A minibinder against a Mycena CHAT domain-containing protein

The starting design was an 80-residue minibinder modelled against a CHAT domain-containing protein from Mycena. The structures and effects described here are all computed predictions, and none has been tested in the laboratory.

Target sequence: MTYKVGIVGVAHGGTMPLNHLKGVKEEVRKIVSIIPQAEILEGQQATVDAVKQLLQDCSWLHFACHGKQDIVDPTNSHLVLYGGDLTLETILRMPLSHAKFAFLAACQTAMGDGGLLNESFHLGGGLIAAGFCGAIGTLWSMDDRDGPLVAEVFYSHLFRDQYPDTSSAADALHIAIKTLRTQKVPYERWIPFIHMGV

Starting binder sequence: QPPPHVVVLASPLGLDKRPTYLLPAIDRRTGYSDARLVYADSEEELRRKAVAFLRRVGLDAENFKLFRDFREFIEYLRAN

This is the structural model for those sequences.
């Protein structure tokens, strides 16, 4: 068993910290309760350089932060971190020998205008092209309330036997989505989650 | 006939010069989703690979709606 999990939690890309911290902190706590050995970068710890090191060391990555798509030049699409942005261009130039899977959880809407621009789907596609075996993204902004439950169900399923496999990620996401549906969460809150594989 | 539950987007990846597409597919009833990178030199090849992908993952390959524009895809999903 040779996997390492990295978690990045950045509740805001700037000046609006309190409303963002609720969803991200709970989401990170849920994942850590399932994977206590995960390496965690939260808030001020989540610098570009620290996250680049995390990408080099970990096979499973969870990003609870904003992502921004650049329609004109997709390589300028980026993750919003503490004090800087990590672009797809930078990731494409990195020797990522361990990275296999990324969950791109856009749990806040603080930086986007409309829902269509706060998607992480295209960034997820860029990571697949960069050599990731799979990714999860969203077609529009997540509701803040859904991040913790989706992460909890997803990782509980994937790590249930200590042999997480990227080939099971689509089913793990589906189980999380079914859980939201069973709890009567509205369609527009569960439909935007999308799994991408190889 | 009922509207298709399965929707697919053929989205150009835009990272290289080859006609490579990211093909997300979603079943709107259940929220099941998957996506693949495919190379296709023609519309016929792209549709053929989309059908093969849908069959491989167990989605309805006989009754689905294919989008070529991301905004139209999103608007369709949100309208239903």
């Amino acid at each position: 068993m040779t996997y390492k999990v990295g978690i990045v939690g950045v509740a805001h890309g700037g000046t609006m910290p309190l409303n963002h911290l609720k969803g991200v902190k709970e989401e990170v706590r849920k994942i850590v309760s399932i994977i206590p050995q995960a390496e965690i970068l939260e808030g001020q710890q989540a610098t570009v350089d620290a996250v680049k090191q995390l990408l080099q060391d970990c096979s499973w990555l969870h990003f609870a932060c904003h992502g921004k798509q650049d329609i004109v030049d997709p390589t300028n699409s980026h993750l919003v971190l503490y004090g800087g942005d990590l672009t797809l261009e930078t990731i494409l130039r990195m020797p990522l020998s361990h990275a296999k899977f990324a969950f791109l959880a856009a749990c806040q809407t603080a930086m986007g205008d409309g829902g269509l621009l706060n998607e992480s789907f295209h960034l997820g596609g860029g990571l697949i092209a960069a050599g990731f075996c799979g990714a999860i993204g969203t077609l529009w902004s997540m509701d803040d309330r859904d991040g913790p439950l989706v992460a909890e169900v997803f990782y509980s399923h994937l790590f249930r036997d200590q042999y997480p496999d990227t080939s099971s990620a689509a089913d793990a996401l589906h189980i999380a989505i079914k859980t939201l549906r069973t709890q009567k969460v509205p369609y527009e809150r569960w439909i935007p989650f999308i799994h991408m594989g190889v | 006939q009922p509207p298709p539950h399965v929707v697919v987007l053929a989205s150009p990846l835009g990272l290289d010069k080859r006609p490579t597409y990211l093909l997300p597919a979603i079943d709107r009833r259940t929220g099941y989703s998957d996506a693949r990178l495919v190379y296709a030199d023609s519309e016929e090849e792209l549709r053929r690979k989309a059908v093969a992908f849908l069959r491989r993952v167990g989605l309805d390959a006989e009754n689905f709606k294919l989008f070529r524009d991301f905004r139209e895809f999103i608007e369709y999903l949100r309208a239903n």

The binder's third strand ran alongside the target strand spanning F193 to M196, held by hydrogen bonds from binder residues S33, D34 and A35. Its second strand laid L22, P24 and I26 across the target's F121, G125, I191 and I194. Its second helix, through F70, F73, I74, L77 and R78, covered the region around the target's H122, L139 and W140, while a binder loop brought L15 to the target's P74 and L88. Each mutant below altered the binder and was compared with the baseline, the best design up to that point.

R36→V shortened a third-strand arginine that rested against the target's V198. In simulations of the complex, the mutant was predicted to bind about as favorably as the baseline, which was retained. Valine only grazed V198, suggesting that the arginine's reach and charge contributed little.

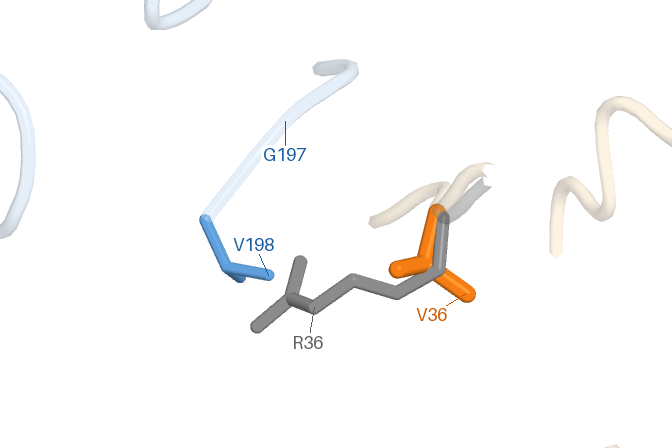
R36→V beside the target's G197 and V198, with the old side chain in gray, the new one in orange and target residues in blue. Only one of the repeated predictions is pictured each time, with dashes for its possible hydrogen bonds; the text counts only contacts that most of the models share.

A35→L enlarged the neighboring alanine, which touched the target's M196 and made backbone hydrogen bonds with H195 and G197. Following this substitution, the binder was predicted to bind more weakly. Leucine reached the target's F121 and kept the M196 contact and H195 bond, but lost the backbone pairing with G197. Its bulk probably displaced the end of the strand, at a cost that extra nonpolar contact did not repay.

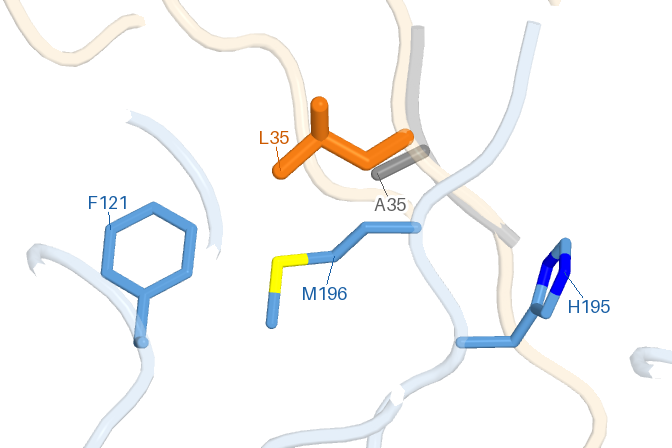
A35→L with the target's F121, H195 and M196.

R71→A trimmed a second-helix arginine that lay against the target's L116. The substitution gave a predicted affinity that was essentially conserved, and it was not adopted. Alanine made no lasting contact with the target, so the L116 contact appeared dispensable.

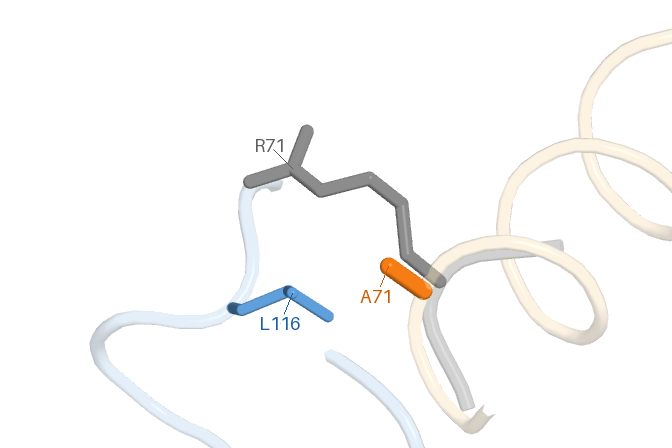
R71→A near the target's L116.

R28→I replaced a loop arginine that brushed the target's Y187, W190 and I191. After the change, the computed affinity was higher, and this mutant became the baseline. Isoleucine touched the same residues just as lightly, and binder P24 lost contact with the target's I194, so the contacts did not explain the gain. An uncharged side chain may simply have suited these aromatic and aliphatic neighbors better.

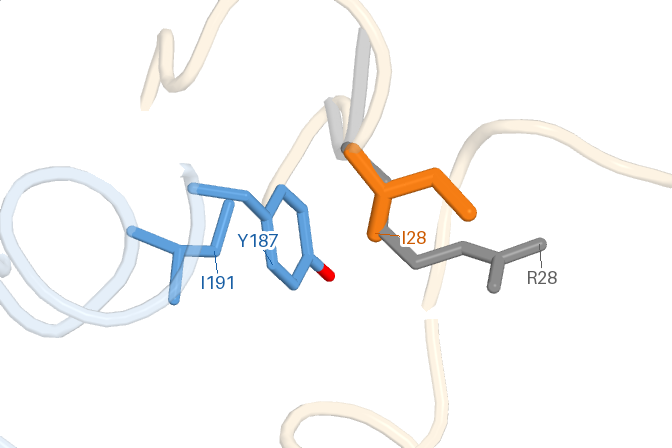
R28→I near the target's Y187 and I191.

L9→Y put an aromatic ring on the first strand, where leucine had no persistent contact with the target. In simulations, this mutant was predicted to bind less favorably than the baseline. Tyrosine met the target's F121, as did binder S11, but binder residues L15, L22 and R36 parted from the target's P74, G125 and G197, respectively. Making room for the ring seemed to disturb the fit elsewhere.

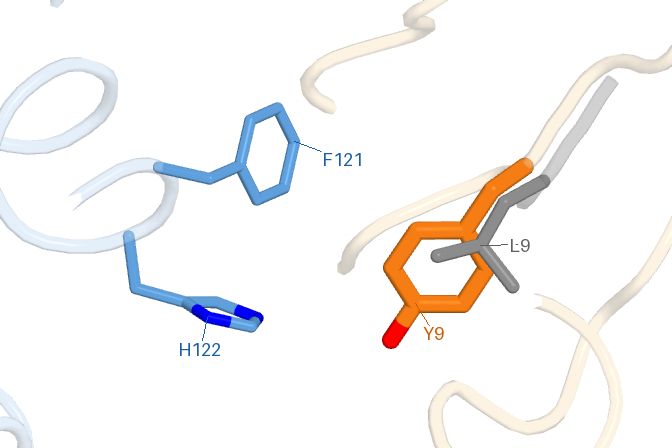
L9→Y with the target's F121 and H122.

R36→W exchanged an arginine that, in the current baseline, touched the target's G197 and V198 and hydrogen-bonded to the V198 backbone. The resulting binder was expected to bind more weakly. Tryptophan kept only a glancing contact with G197. Since valine had been tolerated here, the likely difficulty was accommodating a large, rigid ring system, more than losing the arginine.

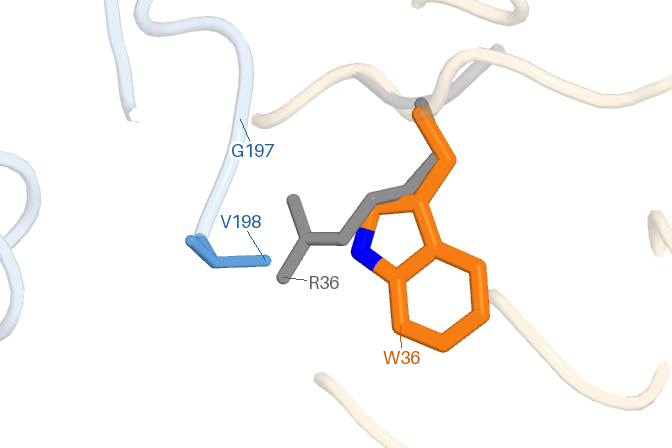
R36→W beside the target's G197 and V198.

L77→Y altered a second-helix leucine that sat against the target's W140 and hydrogen-bonded through its backbone to Y187. The predicted affinity was severely compromised. Tyrosine lost both interactions and lay against the target's I191 instead. Although binder R29 and T30 gained backbone hydrogen bonds to the target's R181, binder F70 left E119 and H122, and S33 lost its bond to the H195 backbone. The longer, hydroxyl-bearing side chain probably did not fit the leucine's place and shifted the helix.

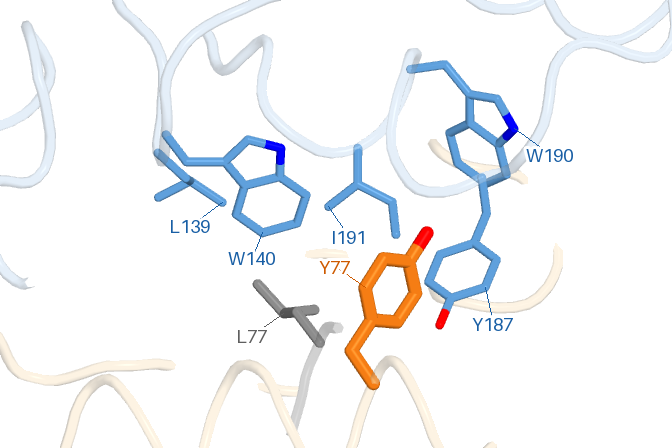
L77→Y among the target's L139, W140, Y187, W190 and I191.

L13→E introduced a negative charge at a loop leucine that covered the target's G125. Afterward, the computed affinity was lower. Glutamate made only slight contact with the target's H122. Some contacts formed elsewhere, but binder S33 lost its hold on the target's I194 and H195, and binder F70 left E119. Glycine leaves a flat patch on a helix, which plausibly suited a nonpolar cover better than a carboxylate that needs water or a polar partner.

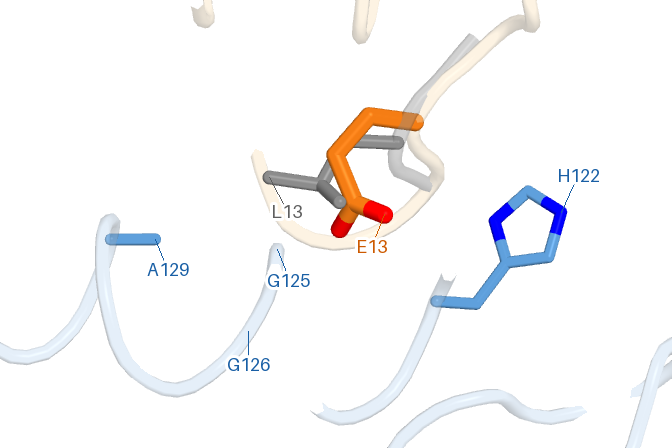
L13→E with the target's H122, G125, G126 and A129.

S33→V changed a third-strand serine that touched the target's I194 and hydrogen-bonded to the backbone of F193 and H195. In the modelled complex, the mutant was predicted to bind far less favorably than the baseline. Valine kept the I194 contact but made neither hydrogen bond, and binder I26, L37 and N80 also lost contacts, though others appeared. The serine's small hydroxyl-bearing side chain probably satisfied target backbone groups that a branched hydrocarbon could only cover.

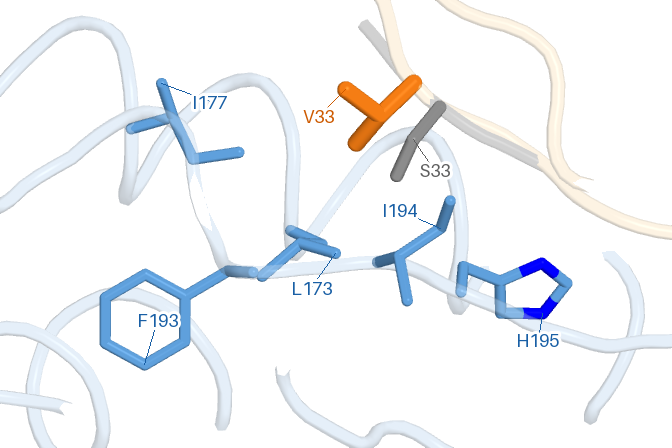
S33→V with the target's L173, I177, F193, I194 and H195.

F70→Y added a hydroxyl to a second-helix ring lying against the target's E119 and H122. Following the substitution, the binder was predicted to bind about as strongly as before, and the baseline stood. Tyrosine preserved both contacts and added a hydrogen bond to the target's L139 backbone. That bond may only have repaid the cost of taking the hydroxyl out of water.

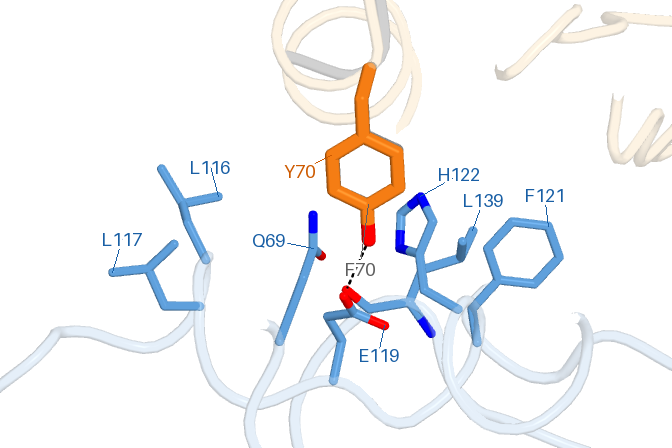
F70→Y with the target's E119, F121, H122 and L139.

P24→A replaced a second-strand proline that touched the target's F121. Introduced into the binder, it improved the predicted affinity, and it was carried forward alongside R28→I. Alanine retained the contact, and binder L9 and F70 now also met F121, while binder R36 drew away from the target's G197 and V198. Proline lacks a backbone NH and fits poorly in strands, so a small nonpolar replacement may have let the sheet settle around the target's ring.

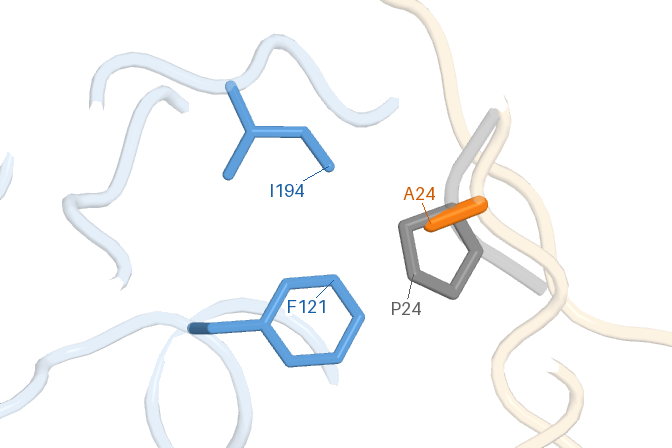
P24→A with the target's F121 and I194.

R56→Q removed the charge from a first-helix arginine that just reached the target's V198. The computed affinity stayed about the same, and the substitution was not kept. Glutamine had no stable target contact, and binder R36 returned to the target's G197 and V198. This edge of the interface appeared able to rearrange with little consequence.

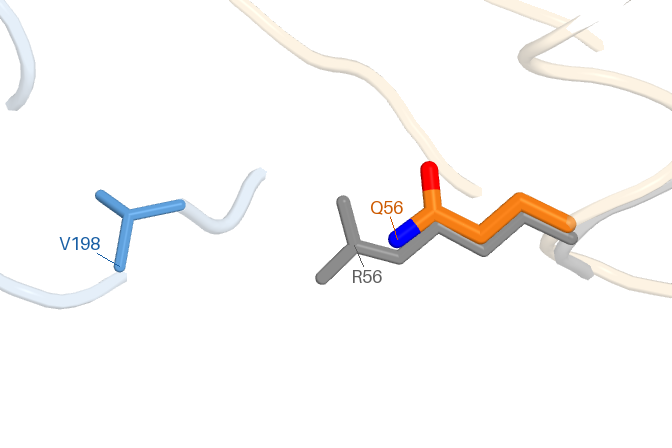
R56→Q near the target's V198.

F70→L took away the ring, which in this baseline contacted the target's E119, F121, H122 and L139. From simulations, the mutant was expected to bind roughly as favorably as the baseline, so phenylalanine stayed. Leucine kept E119 and H122 and gave up F121 and L139, while both it and binder I74 picked up the target's L117. Taken with the tyrosine result, this suggested that a sizeable hydrophobic side chain sufficed, aromatic or not.

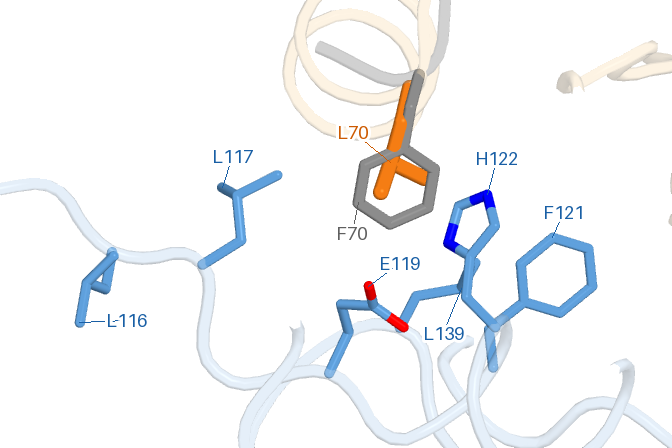
F70→L with the target's L117, E119, F121, H122 and L139.

R36→H put a compact ring in place of an arginine that by now only skimmed the target's G197. The binder was predicted to bind about as strongly as before, leaving the baseline unchanged. Histidine lightly touched G197 and V198. Like valine, it was apparently small enough for a peripheral position that had not suited tryptophan.

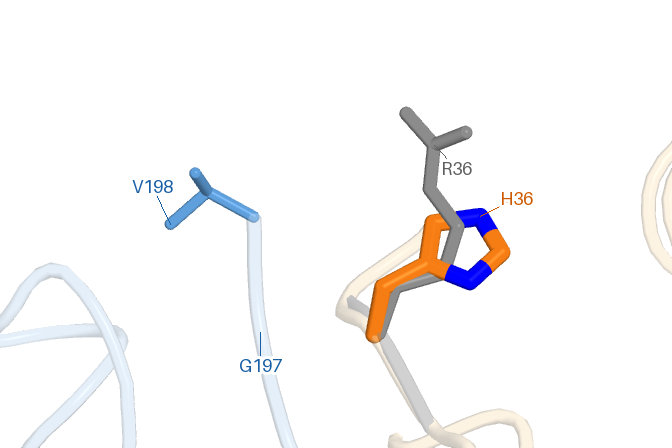
R36→H beside the target's G197 and V198.

A24→D placed a carboxylate where alanine lay against the target's F121. This substitution greatly reduced the predicted affinity. Aspartate contacted the target's F121 and I194, while binder S11 lost its hydrogen bond to H122, and binder L13 and L15 came away from G125 and P74. Burying a charge between hydrophobic side chains was probably costly, a penalty that neither proline nor alanine had to pay.

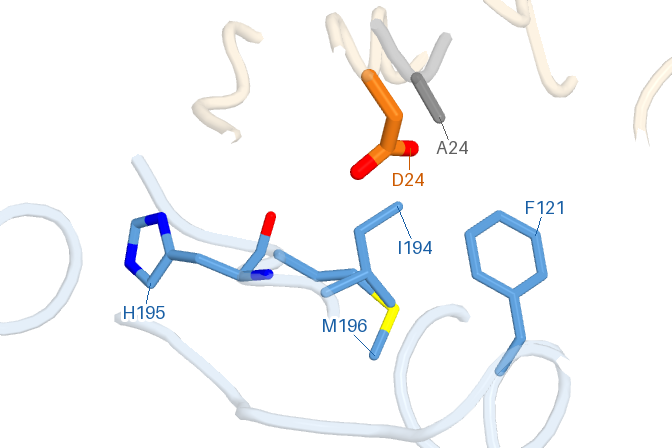
A24→D with the target's F121, I194, H195 and M196.

The best design overall carried P24→A/R28→I and was predicted to bind better than the starting design, with a confidently modelled interface.

Final binder sequence: QPPPHVVVLASPLGLDKRPTYLLAAIDIRTGYSDARLVYADSEEELRRKAVAFLRRVGLDAENFKLFRDFREFIEYLRAN

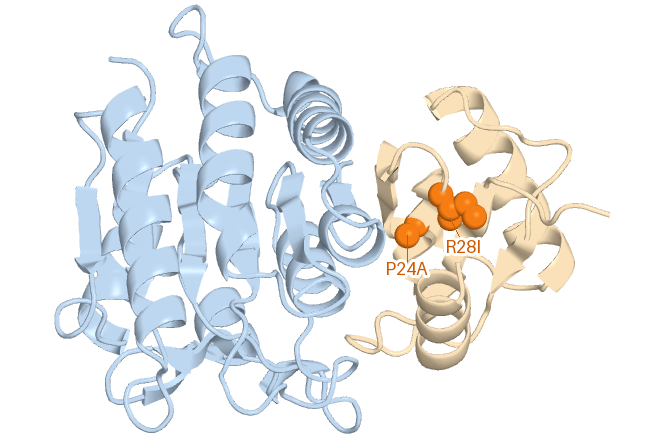
The final complex, with the target in pale blue, the binder in pale orange and the P24→A/R28→I side chains as orange spheres.

Taken together, the predictions favored a binder strand paired closely with the target's F193 to G197, with serine at binder position 33 for hydrogen bonding and a small alanine at 35. Around the target's F121 and G125, they favored nonpolar cover of modest size: alanine at binder position 24 and leucine at 9 and 13. On the binder's second helix, leucine at 77 suited the target's W140, while position 70 accepted phenylalanine, tyrosine or leucine. Isoleucine was preferred to arginine at binder position 28, and the arginines at 36, 56 and 71 appeared replaceable. The predictions disfavored acidic residues at 13 and 24, valine at 33, and the bulkier side chains tried at 9, 35, 36 and 77, even where these made new contacts.